A minibinder against a peptidase A2 domain-containing protein

The starting design was a 67-residue minibinder with a short strand and two helices, set against a peptidase A2 domain-containing protein from candidate division NC10. All structures and binding effects described here were computed, and none was measured.

Target sequence: MGTFSVAVTVAHPTEPGSTARLELLVDTGATISFVPADVLANLGIEPRWAEREFETASGAVIRRRVGVASLAVDGHETITPVVFGEPGDAKVLGAVALDSLGLVVDPIARRLIPRRFLALREFLTLR

Starting design: ERRRRIYSFRADEDDVEDMVELLLEAWDEVLRRRSNGDDEERNERYRRQRRQYLKSILERLFQEAQQ

Folding the sequences together gives this model.
Amino acid sequence: MGTFSVAVTVAHPTEPGSTARLELLVDTGATISFVPADVLANLGIEPRWAEREFETASGAVIRRRVGVASLAVDGHETITPVVFGEPGDAKVLGAVALDSLGLVVDPIARRLIPRRFLALREFLTLR
Amino acid sequence: ERRRRIYSFRADEDDVEDMVELLLEAWDEVLRRRSNGDDEERNERYRRQRRQYLKSILERLFQEAQQ
């Protein structure tokens, strides 16, 4: 399995103005994207829920706050949940964001490609 | 190679519903700012479709995270 990071532009979902650009690891094993809390706070993004539990790869359970942000990758933009990451957390672009962006992982090329290309393949496979 | 950390969200059905509504509200505001008196009936139809897709996606991904 190839792993890679992509440049992501983060912004407040409804109040344009400032943005933050950072590298997020593409990780479909992460349900919701993790963005450093200080980055989200600087953009004026506030948590929308009480803390929620997340299970790490080691089986440990952590508690983090969740909010909503705009994420843009390669000209594709969506509004998606984000976790307010603490120091030491990975910075990841997760499964919900990828699906909302309409992007899928190409593990051979180690890049994101539009889901439309995969739909064309499935049409051919029905033959 | 070493695995990267994986973060699974431990959510219930109320979390899914709350998240869908918050995302729809944000989408509504973004689209309203870009609109110039557009067809409201079409916008409502798209909103219903977006709700269905978001709920379906979140339910699926949260189920996968708990396995």
């Amino acid at each position: 399995m190839g792993t890679f990071s992509v440049a992501v532009t983060v912004a407040h979902p409804t109040e344009p103005g400032s943005t933050a650009r950072l590298e997020l690891l593409v990780d479909t094993g992460a349900t919701i994207s993790f963005v450093p809390a200080d980055v989200l706070a600087n953009l004026g993004i506030e948590p929308r829920w009480a803390e929620r539990e997340f299970e790490t790869a080691s089986g440990a359970v952590i508690r983090r706050r969740v909010g909503v942000a705009s994420l843009a990758v390669d000209g594709h933009e969506t509004i998606t949940p984000v976790v307010f990451g603490e120091p030491g957390d990975a910075k990841v672009l997760g499964a919900v964001a990828l699906d909302s962006l309409g992007l899928v992982v190409d593990p051979i090329a180690r890049r994101l490609i539009p889901r439309r290309f995969l739909a064309l393949r499935e049409f051919l496979t029905l033959r | 190679e070493r695995r990267r950390r994986i973060y699974s969200f431990r959510a219930d059905e109320d979390d899914v519903e709350d998240m869908v509504e918050l995302l729809l509200e944000a989408w509504d505001e973004v689209l309203r700012r870009r609109s110039n008196g557009d067809d409201e009936e079409r916008n409502e139809r798209y909103r219903r479709q977006r709700r269905q897709y978001l709920k379906s996606i979140l339910e699926r991904l949260f189920q996968e995270a708990q396995q």

The binder's strand, Y7 to F9, formed backbone hydrogen bonds with target T31 and E55. Its first helix lay across target W49, V68, I79 and P81, flanked by salt bridges from binder D15 to target R52 and from binder R34 to target E77. Its second helix met target A95, V96 and D99. Each mutant carried swaps in the binder and was compared with the reference, the best design up to that point.

1. L23V shortened a first-helix leucine that rested against target V68, I79, T80 and P81. The variant showed essentially unchanged predicted binding and was not kept. Valine retained only P81, but binder D18 gained a salt bridge to target R52 and binder W27 reached target L124 and T125, which may have offset the loss.

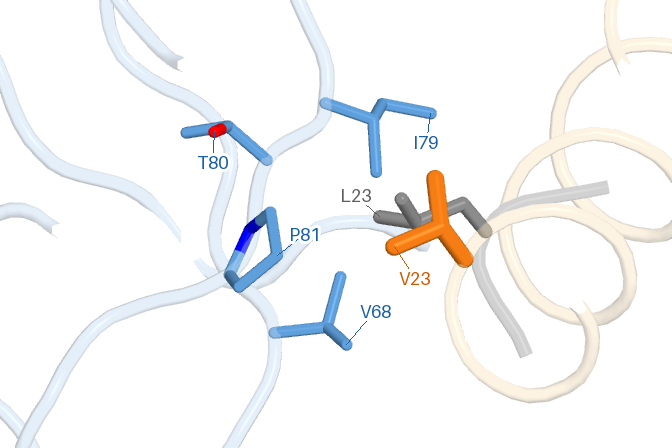
L23V beside target V68, I79, T80 and P81, with the old side chain gray, the new one orange and target residues blue. Here and below, any dashes link polar atoms that lie close in one sampled model; the description keeps to bonds found in a majority of the models.

2. W27V replaced a first-helix tryptophan lying on target T78 and I79, and R60N removed a second-helix salt bridge to target D99. If both were made, binding would probably be compromised, so the reference stood. Valine touched only I79, and asparagine found no lasting partner. Either the smaller surface or the missing charge could have been responsible.

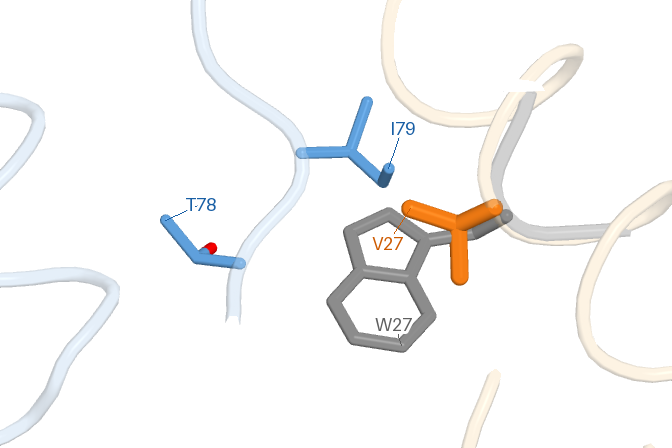
W27V with target T78 and I79.

3. I6V trimmed a loop residue touching target G29 and A57, while M19R altered a first-helix contact with target W49 and P81. The pair was flagged for a large predicted affinity loss and dropped. No reliable bound arrangement emerged. Placing a charge against nonpolar surface may have been costly, but the swaps could not be separated.

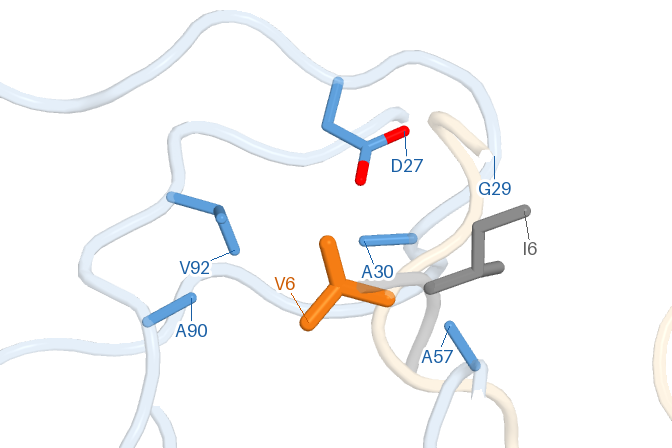
I6V with target D27, G29, A30, A57, A90 and V92.

4. S8P changed a strand residue whose backbone bonded to target E55, and D18E lengthened a first-helix residue that grazed target W49. The mutant showed about the same predicted binding and was set aside. Proline lacks a backbone NH, and several hydrogen bonds along the strand disappeared. Binder Y7 took over the bond to E55, while E18 lay against W49 and paired with target R52, perhaps compensating.

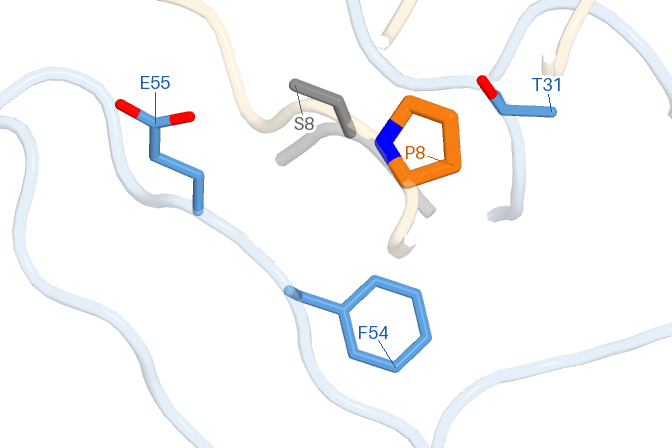
S8P with target T31, F54 and E55.

5. Y7E removed a strand tyrosine that nestled among target F34, T56, I62 and A90 and bonded through its backbone to target T31. With this swap, binding would probably be little affected, and the reference stayed. Glutamate instead touched target A57 and made a backbone bond to target E55, while binder R4 bonded to target P87 and G88. The segment apparently found another way to sit.

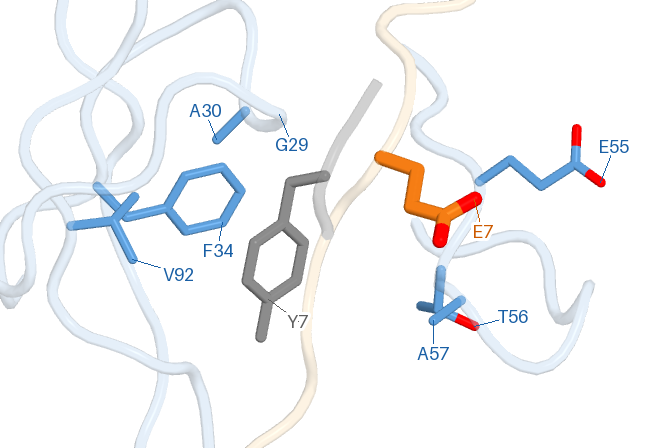
Y7E with target G29, A30, F34, E55, T56, A57 and V92.

6. A26L enlarged a first-helix alanine that touched target I79. The prediction flagged an affinity gain, and this mutant became the reference. Leucine reached target V68, probably filling nonpolar space that a methyl group had left open.

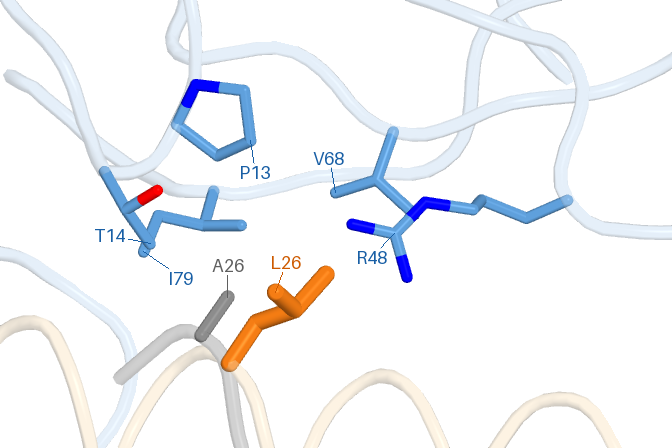
A26L with target P13, T14, R48, V68 and I79.

7. R34Q neutralized a first-helix arginine that paired with target E77 and lay against target L126, near target R127. R50E reversed the charge of a second-helix arginine that touched target F123 and L124 and bonded to the F123 backbone. The variant showed greatly reduced predicted binding and was discarded. Neither new residue held a contact, suggesting that at least one arginine was an important anchor.

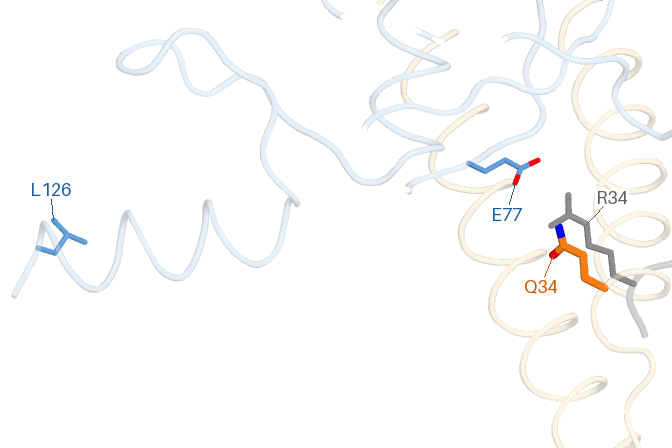
R34Q with target E77 and L126.

8. I6H replaced the loop isoleucine, now lying against target D27, and L22V shortened a first-helix contact with target R48 and W49. Together they would probably improve binding greatly, and both entered the reference. Histidine hydrogen-bonded to D27 and kept the backbone bond to target A57. Valine retained W49, and binder A65 gained target T31. A polar partner plausibly suited the aspartate better, although neither swap was tested alone.

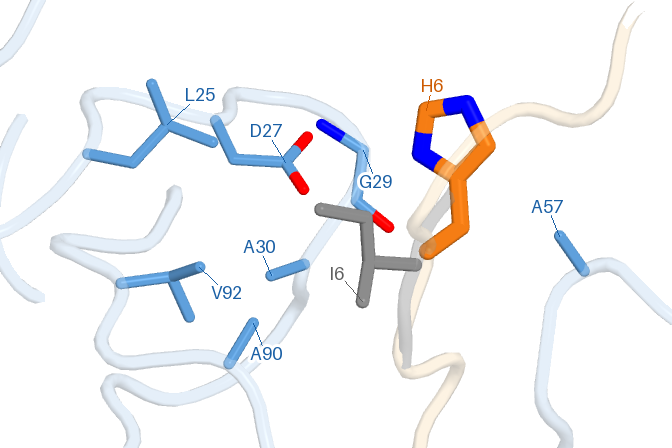
I6H with target L25, D27, G29, A30, A57, A90 and V92.

9. L54I and L58F altered second-helix leucines touching target L124 and V96, respectively. A large affinity loss was predicted, and neither was kept. Isoleucine lost its contact, and binder W27 parted from target L124 and T125. Phenylalanine kept V96 and added target P81, so the harm may have come from disturbed packing around L124 or from a poorly fitting ring.

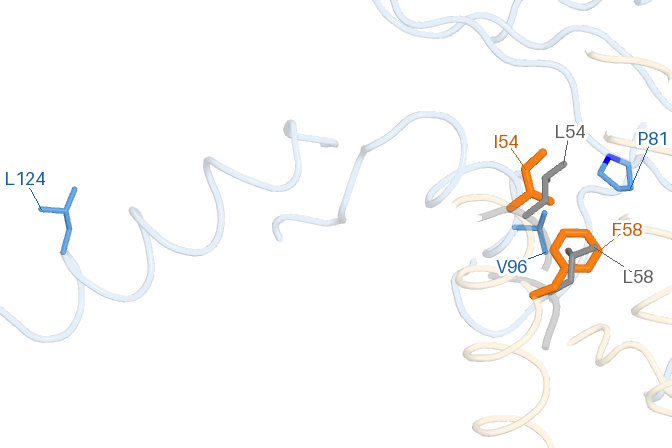
L58F and L54I with target P81, V96 and L124.

10. R10Q changed a loop arginine that formed a salt bridge with target E53 and touched target E55 and V61, while L58I reshaped the leucine on target V96. The mutant showed much weaker predicted binding and was dropped. Glutamine kept a backbone bond and packing with E53 but lost the charge pair. Isoleucine left V96, and binder Y46 and R50 lost contacts around target F123. Either swap could have been at fault.

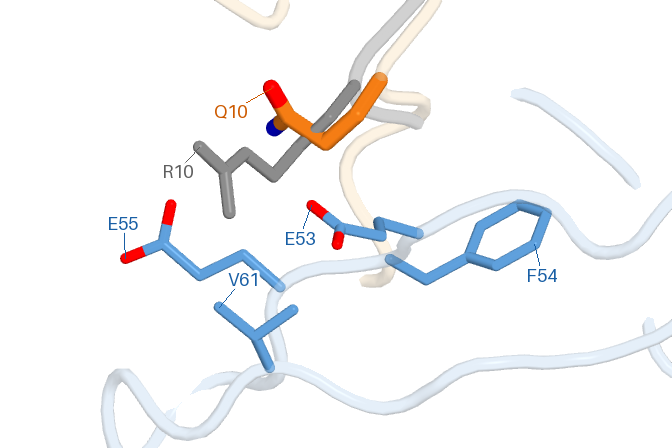
R10Q with target E53, F54, E55 and V61.

11. W27T removed the tryptophan, by now spread over target I79, L124, T125 and L126, and L61E charged a second-helix position touching target A95 and V96. With both made, binding would probably improve, and they were carried forward. Threonine only brushed I79, while glutamate kept the leucine's partners and approached the like-charged target D99. These contacts did not explain the gain. New backbone bonds from binder H6 and Y7 to target G29, and contact between binder L23 and I79, suggested better seating overall.

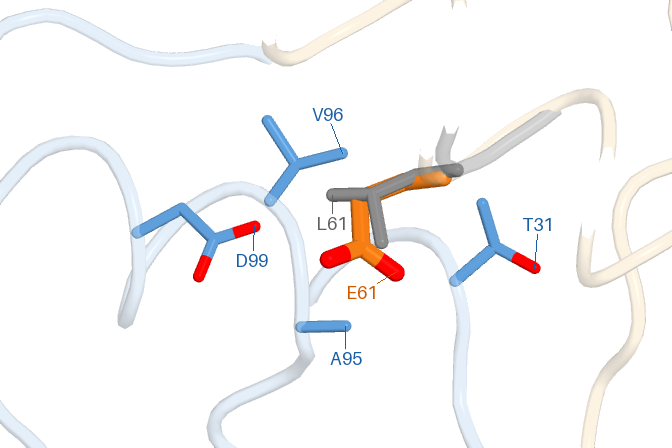
L61E with target T31, A95, V96 and D99.

12. D15A removed the first-helix carboxylate paired with target R52. It was flagged for a large predicted affinity loss and not adopted. Alanine scarcely reached R52, and binder Y7 lost its bond to target G29. The salt bridge probably helped hold this end of the helix, and the neighboring strand, in place.

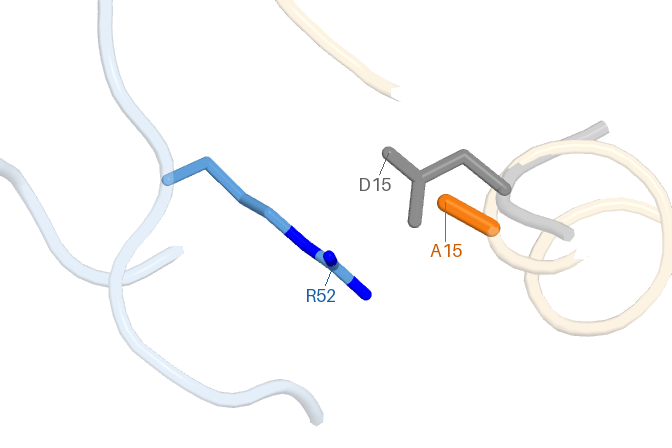
D15A with target R52.

13. L23V again shortened the leucine on target V68, I79, T80 and P81, this time with I57L, at a second-helix position touching target V96, D99 and S100. The variant showed sharply reduced predicted binding, and the reference held. Valine kept V68 and P81, and leucine kept only D99. Both helices had given up nonpolar contact, so either change might have mattered.

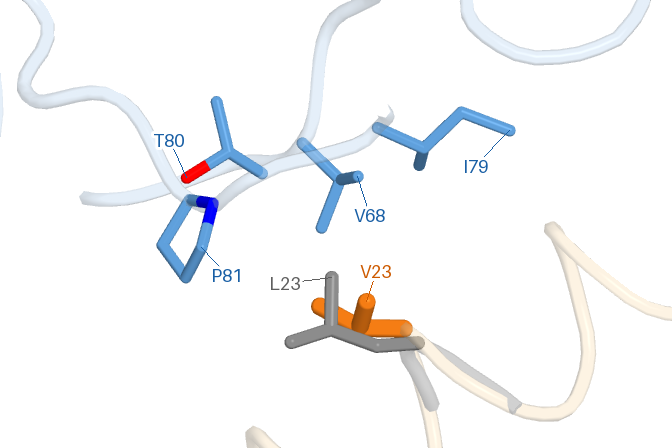
L23V with target V68, I79, T80 and P81.

14. F62A took away a second-helix ring that rested on target T31. If this swap were made, binding would probably be severely compromised, so it was left out. Alanine had no stable partner, and binder E61 drew away from target V96 and D99. The ring likely supported the placement of the helix beyond its own contact.

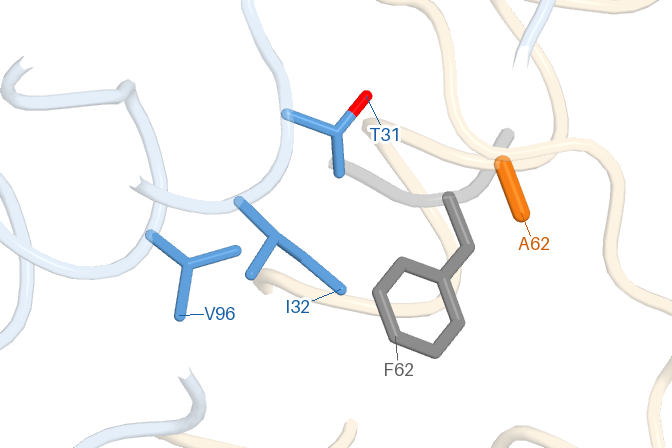
F62A with target T31, I32 and V96.

15. S8A changed the strand serine bonded through its backbone to target E55, and Q63D changed a second-helix residue with no regular target contact. The prediction pointed to little effect on affinity, and neither was retained. Alanine preserved the backbone bond and aspartate stayed clear of the target, suggesting that neither original side chain contributed much.

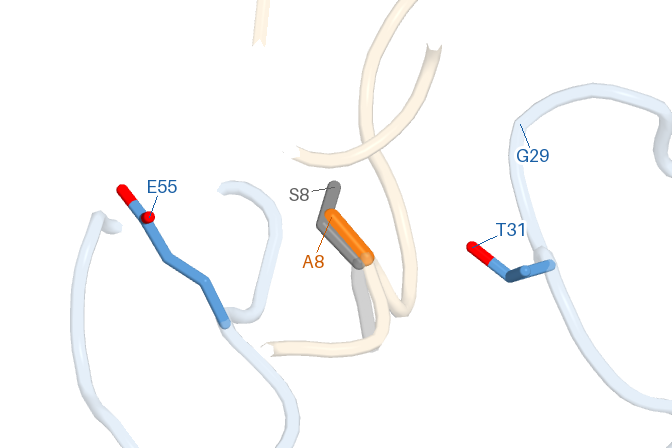
S8A with target G29, T31 and E55.

16. L23V was tried alone in the current reference, where the leucine still touched target V68, I79, T80 and P81. The mutant showed much weaker predicted binding and was discarded. Valine kept only P81, as in the first mutant, but now binder Y7 lost its bond to target G29 and binder I57 left target V96. With W27 gone and positions 22 and 26 changed, the helix may have come to depend more on L23.

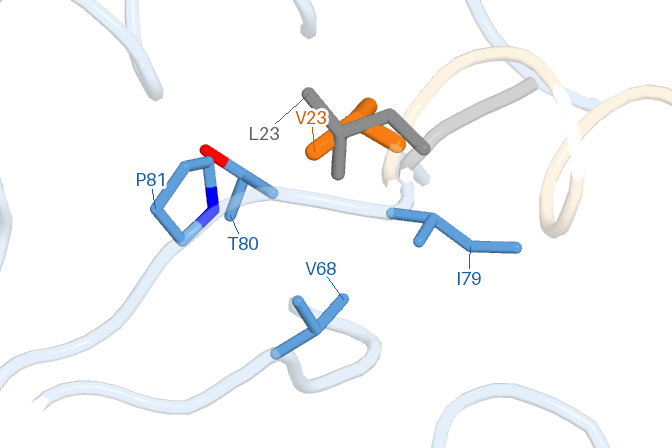
L23V with target V68, I79, T80 and P81.

17. L23A cut the same leucine back further from target V68, I79, T80 and P81. With alanine there, binding would probably be far weaker, and the reference remained. Alanine touched I79 and T80 only, and binder H6 and Y7 lost their bonds to target G29. In this background, a short side chain apparently let the binder shift at the strand's expense.

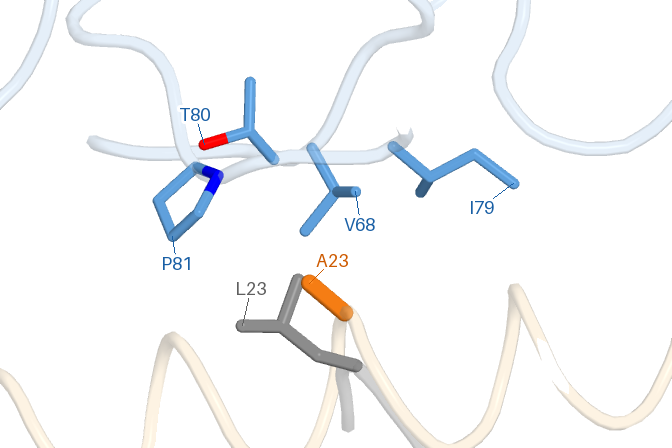
L23A with target V68, I79, T80 and P81.

The best design was the eleventh mutant, carrying I6H, L22V, A26L, W27T and L61E. Its interface was modelled with confidence, and its predicted binding was far better than that of the starting design.

Final design: ERRRRHYSFRADEDDVEDMVEVLLELTDEVLRRRSNGDDEERNERYRRQRRQYLKSILEREFQEAQQ

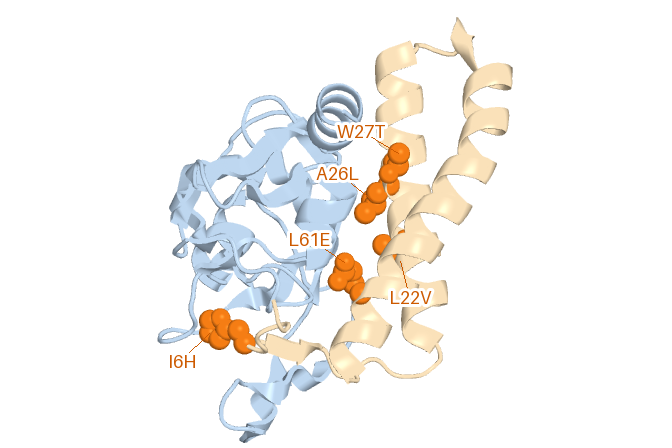
The final complex, with the target pale blue, the binder pale orange and side chains that differ from the start as orange spheres.

For this target, the predictions favored leucines at binder positions 23 and 26 to cover the surface around target V68, I79 and P81, an acid at 15 to meet target R52, and a large nonpolar side chain, phenylalanine, at 62 against target T31. Single swaps supported each of these. Paired swaps gave less certain support to histidine at 6 beside target D27, valine at 22, I57 and L58 against target V96, and arginines at 10, 34 and 60 facing target E53, E77 and D99. The strand paired with the target through its backbone and tolerated swaps at 7 and 8, while positions 27 and 61 accepted polar residues when changed together.

The predictions argued against shrinking L23 in the final setting or cutting D15 or F62 back to alanine. More tentatively, they disfavored arginine at 19, an acid at 50 and reshaping the second helix's nonpolar side chains at 54, 57 and 58.